A tyrosine in a loop of the target, a bacterial MmcQ/YjbR family DNA-binding protein, meets both helices of the 67-residue minibinder studied here. Every structure and binding outcome that follows is computed, and none is measured.

Target sequence: MEHPPPAELTDPDLIALRDFALGLPDAVETLPWGERAWGVRKKNFAFFHTGEHGVSLTCKLPESRYAVEHLPYVKPAGYNLGKSGWMTATIPPGEKVPVDELLDWLDESYRAVAPKTLVKALDARET

Starting binder: LLEQIAGLKRQRDQVIADPQAEMARIRAQAGKKSSRRQREEEEDALEAQQLSMMVGAGVIDRLIAQL

This is the structural model for those sequences.
């Protein structure tokens, strides 16, 4: 089954999320099933969808999972992924994207997934 | 219309079933060579299969919703 390419991003908030994720060390985008996945060293740290039903972002949040599950737009990911800390934010069309929160998600998920040497490289950027 | 939905539901069953079978194979091999690195690799492989189910099922669910 051929998968259409994902829609072009035009919303500045969504572009900011993608640019931040792909600016992390060695981060790459792949398109499993035609859907955006952001990964490092053959492991994905984020899954991103946009369409008529809004925007969703799924990330691994081992530290924040219990705090973020109280947010109205957040649910644990299915298929037992929630037990591993994967959480999904779903923002309906027309609602404000919580960019600052989702940038924090990308950072935490990357740090949970990436090799320690790359996490240390990211830490060095901040100092 | 009904046959299109039934076909998509069968595809959804397959995008779940194939990773489930692979997870069963990974678990069957676990513990025969149980170094820390091997267990981490097995856990990573199990998680990759769960993520594959999530993405594939999500795509098919959205296609069904459009019908």
């Amino acid at each position: 089954m051929e998968h259409p390419p994902p829609a072009e991003l035009t919303d500045p908030d969504l572009i900011a999320l993608r640019d931040f994720a792909l600016g992390l060390p060695d981060a790459v985008e792949t398109l499993p099933w035609g859907e955006r996945a952001w990964g490092v060293r053959k492991k994905n740290f984020a899954f991103f969808h946009t369409g008529e039903h809004g925007v969703s972002l799924t990330c691994k949040l081992p530290e924040s999972r219990y705090a973020v599950e109280h947010l109205p737009y957040v649910k644990p990911a299915g298929y037992n992924l929630g037990k591993s800390g994967w959480m999904t934010a779903t923002i309906p069309p027309g609602e404000k994207v919580p960019v600052d929160e989702l940038l924090d998600w990308l950072d935490e998920s990357y740090r949970a997934v990436a090799p320690k040497t790359l996490v240390k490289a990211l830490d060095a950027r901040e100092t | 219309l009904l046959e299109q939905i039934a076909g998509l539901k069968r595809q959804r069953d397959q995008v779940i079933a194939d990773p489930q079978a692979e997870m069963a194979r990974i678990r069957a091999q676990a513990g025969k060579k149980s170094s820390r690195r091997q267990r981490e690799e097995e856990e990573d492989a199990l998680e990759a299969q769960q993520l594959s189910m999530m993405v594939g099922a999500g795509v098919i669910d959205r296609l069904i919703a459009q019908l």

That tyrosine is Y79, contacted by R12 and I16 from the binder's first helix and Q50, M53, M54 and A57 from its second. Nearby, binder L51, M54 and V55 cover a largely hydrophobic surface that includes target W33, F47, L81 and W86. Binder D44, E47 and R62 form salt bridges with target K43, K60 and E35, respectively. Each trial mutates the working design, the best binder so far, and is judged against it.

## Trial 1: I26L/Q49F

I26L/Q49F is predicted to be very harmful. Neither binder position holds a contact with the target before or after. Elsewhere, binder S52 gains hydrogen bonds to target W33, while binder R12 loses its bond to target Y79. This exchange does not readily explain so large a loss.

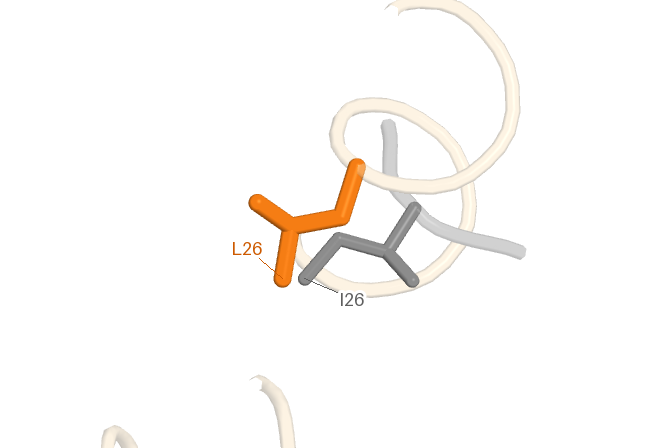
Binder mutation I26L, with the old side chain gray and the new one orange; target residues, blue in close-ups, are too distant to appear here. The close-ups each come from a single predicted structure, whose polar contacts are dashed; only those that persist from model to model count as bonds in the text.

## Trial 2: Q4E/K9L/Q50R

With Q4E/K9L/Q50R, predicted binding is much weaker. Binder R50 does what the glutamine did, hydrogen bonding to the backbone of target Y79 and resting against L81, while positions 4 and 9 stay off the interface. Binder S52 again gains bonds to target W33 as R12 loses its bond to Y79. No single mutation can be blamed.

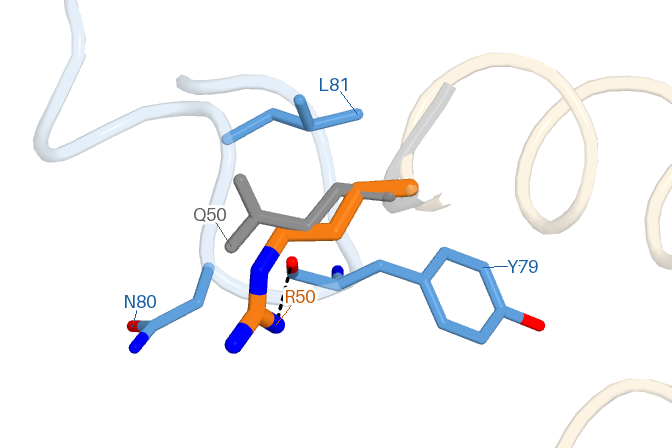
Binder mutation Q50R beside target Y79, N80 and L81.

## Trial 3: Q50F/I60L

The predicted effect of Q50F/I60L is strongly negative. The binder cannot be placed reliably, so its new contacts are unknown. Phenylalanine cannot supply glutamine's side-chain hydrogen bond to the target Y79 backbone, which may matter, but I60L could also contribute despite lying outside the original interface.

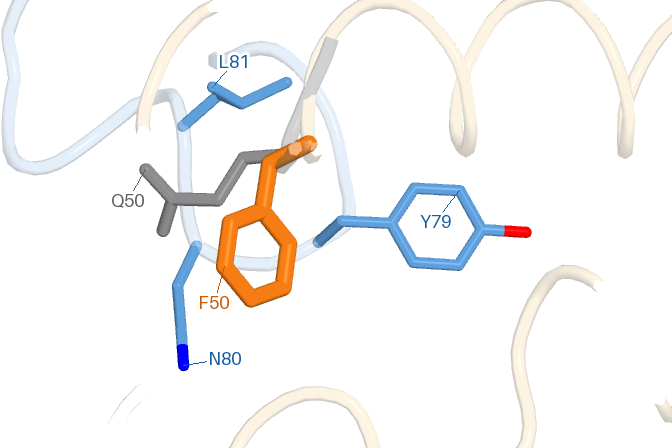
Binder mutation Q50F with target Y79, N80 and L81.

## Trial 4: E22K/I26L/Q50R

E22K/I26L/Q50R weakens predicted binding. Binder R50 keeps the backbone hydrogen bond to target Y79 and the contact with L81, and now also leans on Y79. Positions 22 and 26 remain clear of the target, so the contacts leave the loss unexplained.

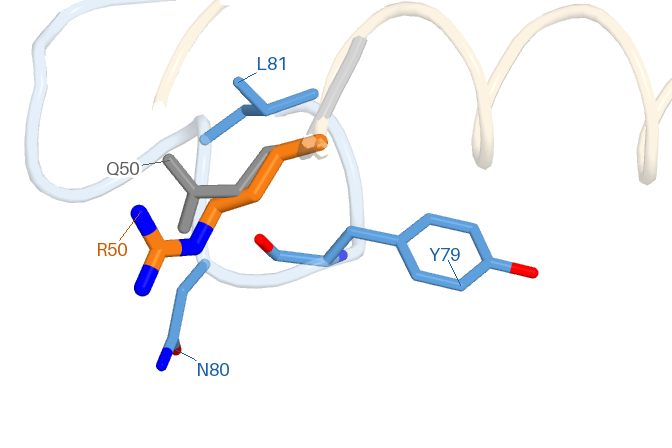
Target Y79, N80 and L81 around binder mutation Q50R.

## Trial 5: I16L/E47Q/I60M

I16L/E47Q/I60M is predicted to do considerable harm, and no dependable model of the complex emerges. In the working design, binder I16 touches target Y79, while binder E47 pairs with target K60 and hydrogen bonds to W86. Glutamine has a similar shape but no charge, so a lost salt bridge is a plausible cause, though it is not tested separately.

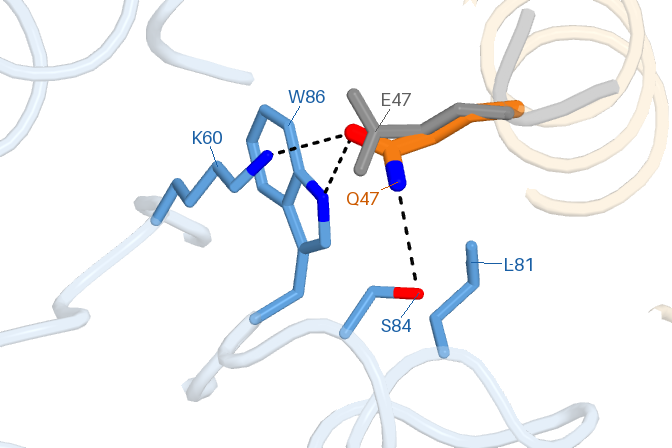
Binder mutation E47Q among target K60, L81, S84 and W86.

## Trial 6: Q11E/Q49F/Q50R

Predicted binding falls sharply with Q11E/Q49F/Q50R. Binder position 11 still only grazes target M1, position 49 has no lasting partner, and R50 preserves the contacts with target Y79 and L81. Nothing here accounts for the drop, and the starting sequence remains the working design.

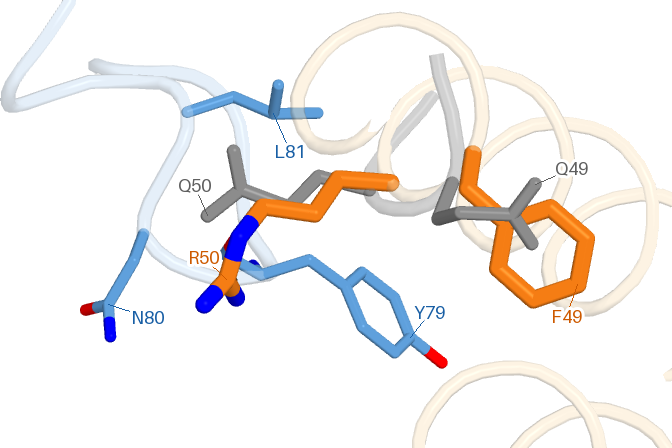
Binder mutations Q50R and Q49F, shown with target Y79, N80 and L81.

## Trial 7: Q4E/Q50R/I64E

Q4E/Q50R/I64E is predicted to be helpful, and all three mutations are carried forward. Binder R50 stays against target L81 without the bond to Y79, E4 brushes target M1, and position 64 remains uninvolved.

The broader change is along the first helix. Binder R12 and I16 release target Y79 and V15 eases off W33, while binder L8 settles against target M1 and W33 and Q11 hydrogen bonds to H3. This rearrangement may underlie the gain. Only I64E is absent from the earlier losing combinations, but no variant isolates it.

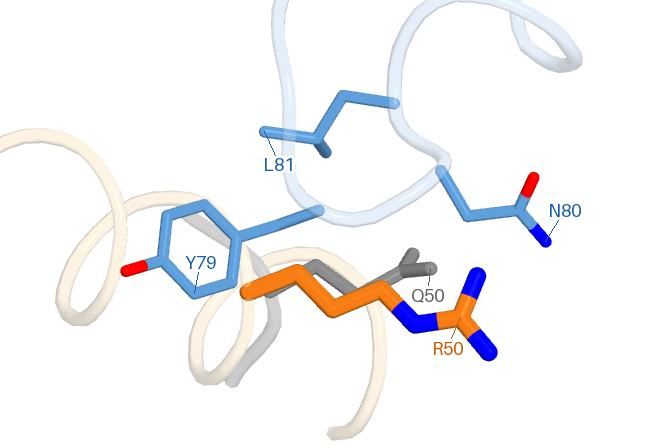
Binder mutation Q50R next to target loop residues Y79, N80 and L81.

## Trial 8: I26L/S35A

I26L/S35A has a negative predicted effect. Neither the old nor the new side chains engage the target, so contacts offer no explanation. Every combination containing I26L has lost ground, which might reflect a role for isoleucine in the binder's own fold.

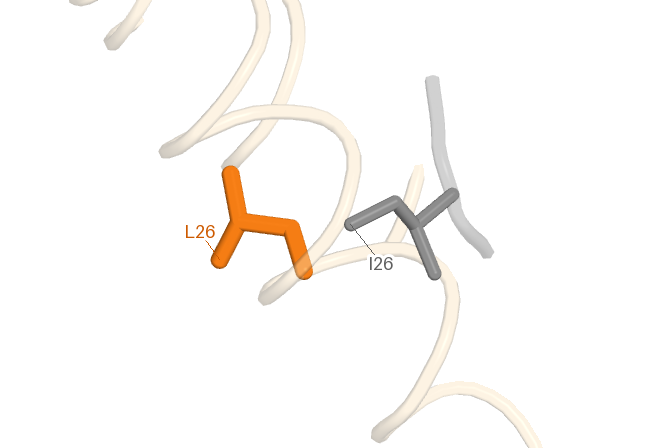
Binder mutation I26L, with the old binder overlaid on the new pose and no target residue near enough to draw.

## Trial 9: V15Y/L51F

V15Y/L51F makes predicted binding far weaker. Binder Y15 lies against target W33, which valine only skimmed, and F51 meets the same target residues as leucine: F47, L81 and W86. Both replacements are larger and aromatic, so one or both may crowd a surface that the smaller side chains already fit.

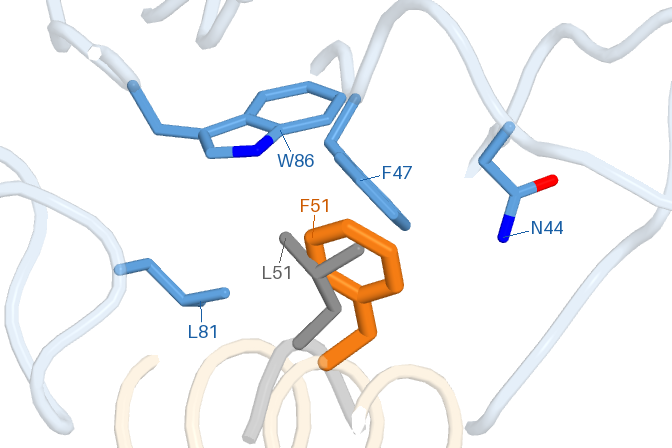
Binder mutation L51F amid target N44, F47, L81 and W86.

## Trial 10: D44E/M54I

For D44E/M54I, the predicted effect is heavily negative. Binder E44 retains the salt bridge to target K43 but loses aspartate's packing there. Binder I54 keeps target Y79 and L81, yet trades F47 and T58 for A77 and G78, and binder A57 loses Y79. The shorter, branched isoleucine probably cannot reach the strand residues that flexible methionine does.

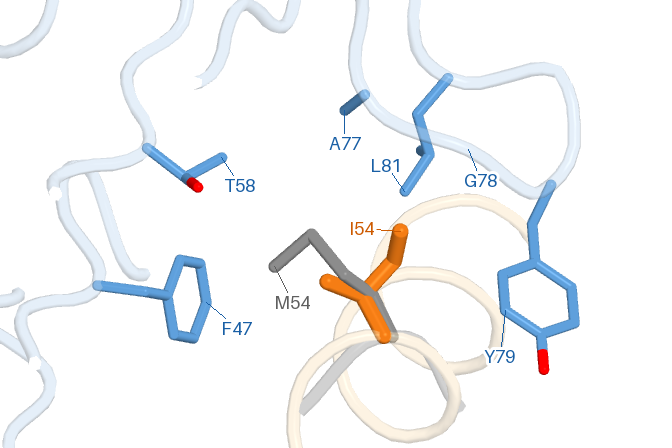
Binder mutation M54I with target F47, T58, A77, G78, Y79 and L81.

## Trial 11: E4L/V55L

E4L/V55L is predicted to be harmful. Binder L55 adds target P32 to valine's contacts with W33, E35 and F47, and binder R50 gains a bond to the target Y79 backbone. Position 4 loses its charge and its faint contact with target M1. Added contacts need not mean a better fit, and either mutation could be responsible.

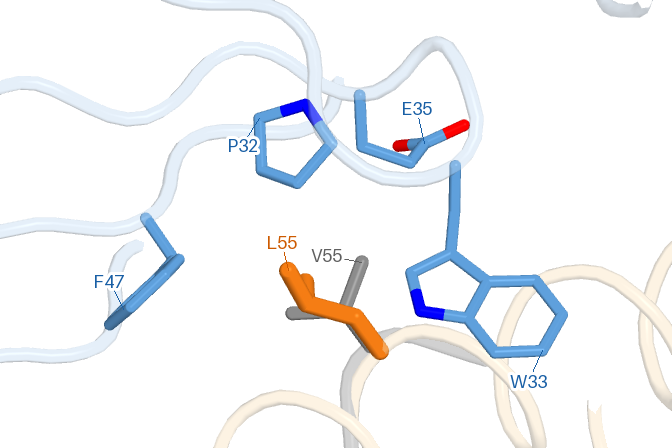
Binder mutation V55L beside target P32, W33, E35 and F47.

## Trial 12: K9L/E22K/Q66R

Predicted binding is stronger with K9L/E22K/Q66R, which joins the working design. None of the new side chains holds a target contact, and the glancing one between binder Q66 and target E52 disappears. The interface does not explain the gain; altered helix stability or overall charge might.

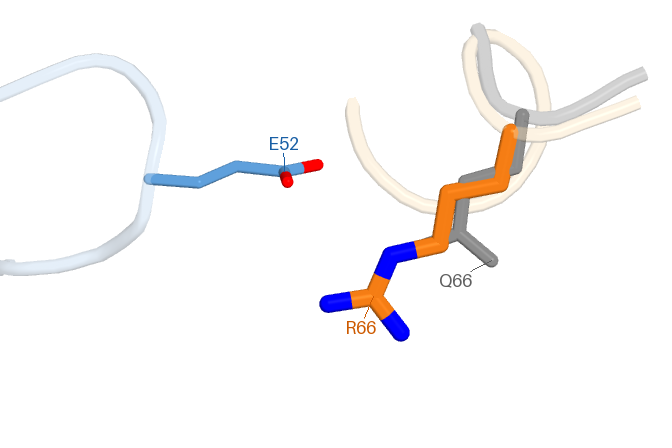
Binder mutation Q66R and target E52.

## Trial 13: G7E/S52E

G7E/S52E carries a large predicted penalty. In the working design, binder S52 hydrogen bonds to target W33, and with glutamate only the backbone bond survives. Binder E7 sits more firmly on target M1 than glycine did and R12 gains W33, but binder M54 loses target Y79. A long, charged side chain in place of serine may shift how the second helix sits.

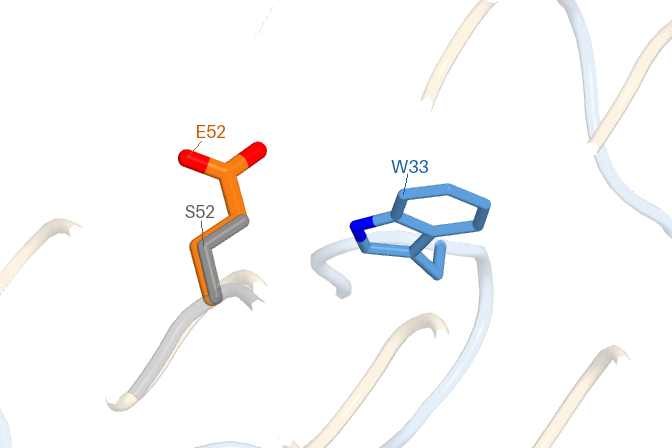
Binder mutation S52E next to target W33.

## Trial 14: R12T/R50I/A57L

R12T/R50I/A57L is predicted to be highly damaging. Binder I50 still touches target L81 and L57 still touches Y79, but position 12 loses its light contact with target W33, and binder Q11 its bond to H3. Leucine may be too bulky beside Y79, or position 50 may prefer a polar side chain, as the Q50F trial also suggests.

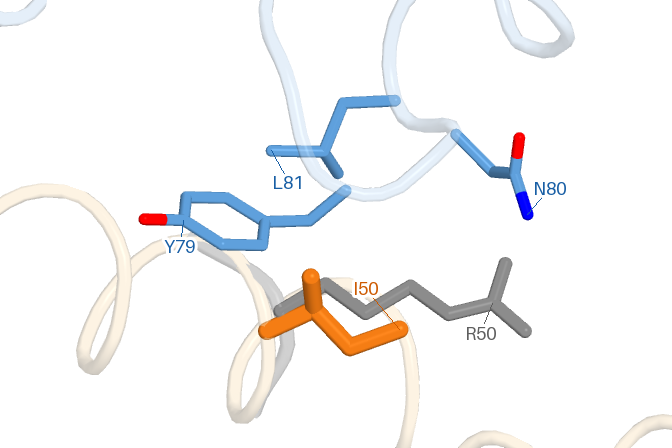
Binder mutation R50I alongside target Y79, N80 and L81.

## Trial 15: Q11E/L51Q/S52E

With Q11E/L51Q/S52E, predicted binding weakens greatly. Binder E11 and E52 keep their hydrogen bonds to target H3 and W33, respectively. Binder Q51 gains a bond to target N44 but gives up W86, and placing an amide against hydrophobic F47 and L81 is probably costly.

Binder R50 picks up target N80, while M54 again loses Y79. Both S52E variants share that loss, making it a likelier common cause than a missing bond to W33.

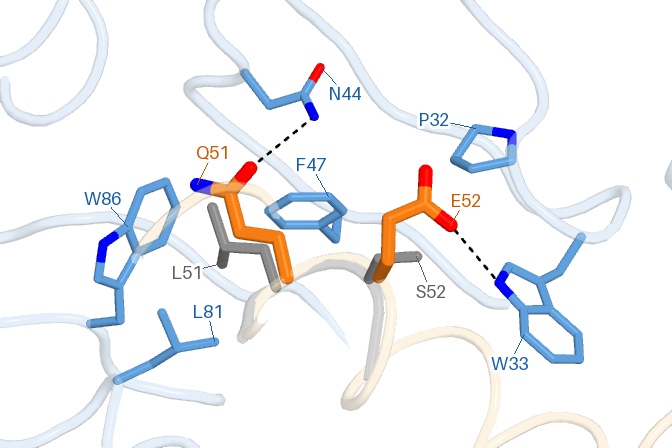
Binder mutations L51Q and S52E with target P32, W33, N44, F47, L81 and W86.

## Trial 16: P19Y/Q49F

The predicted effect of P19Y/Q49F is positive, and both mutations are kept. Neither position engages the target before or after, so any explanation is indirect. Replacing proline could change the shape or stability of the first helix. Q49F appeared in two large losses, so its part is unclear.

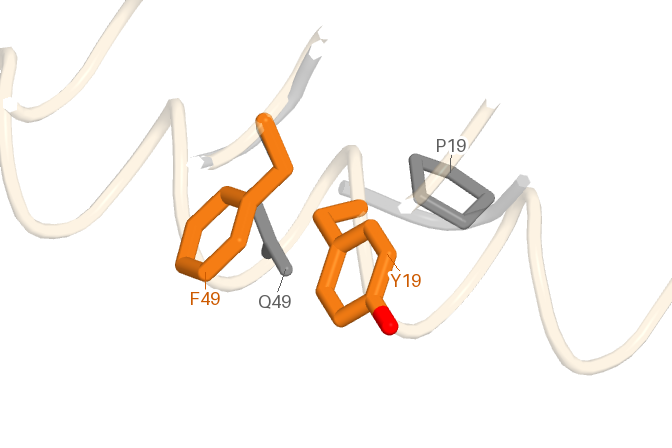
Binder mutations P19Y and Q49F, with the old binder superimposed on the new pose and no target residue within drawing range.

## The resulting design

The best design overall comes from trial 16 and carries Q4E/K9L/P19Y/E22K/Q49F/Q50R/I64E/Q66R. Its predicted binding is far stronger than the starting binder's, and its interface is modelled with confidence.

Final binder: LLEEIAGLLRQRDQVIADYQAKMARIRAQAGKKSSRRQREEEEDALEAFRLSMMVGAGVIDRLEARL

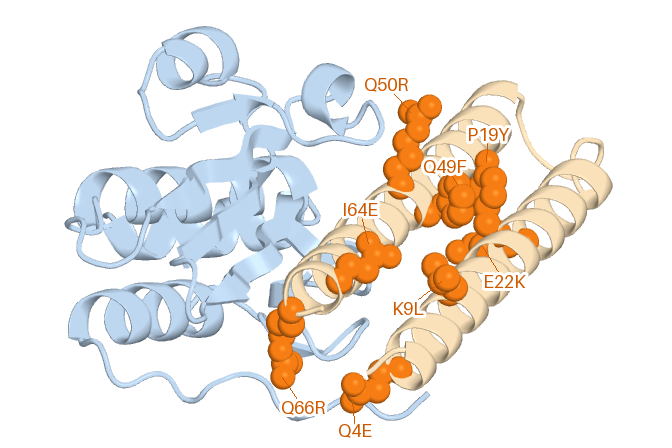
The whole final complex, with the target pale blue, the binder pale orange and side chains that differ from the start as orange spheres.

## What this target wants

The predictions favor an aliphatic core on the binder's second helix: leucine at 51 against target F47, L81 and W86, methionine at 54 spanning F47, T58, Y79 and L81, and compact valine at 55 beside W33. Binder M53 and small A57 lie against target Y79.

Around this core, they favor complementary polar groups: acidic binder D44 and E47 for target K43 and K60, and basic binder R62 for target E35 and H49. A small serine at 52 suits target W33, while position 50 accommodates a long hydrogen bond donor for the Y79 backbone. From the first helix, hydrophobic L8 and V15 cover target W33, and polar Q11 bonds to H3.

The predictions argue against enlarging binder positions 51, 55 or 57, making 51 polar or 50 hydrophobic, branching 54, neutralizing 47, or putting glutamate at 52. Each warning is tentative because the mutations came in groups. The predicted gains all leave the core residues intact and mostly change positions with little or no target contact.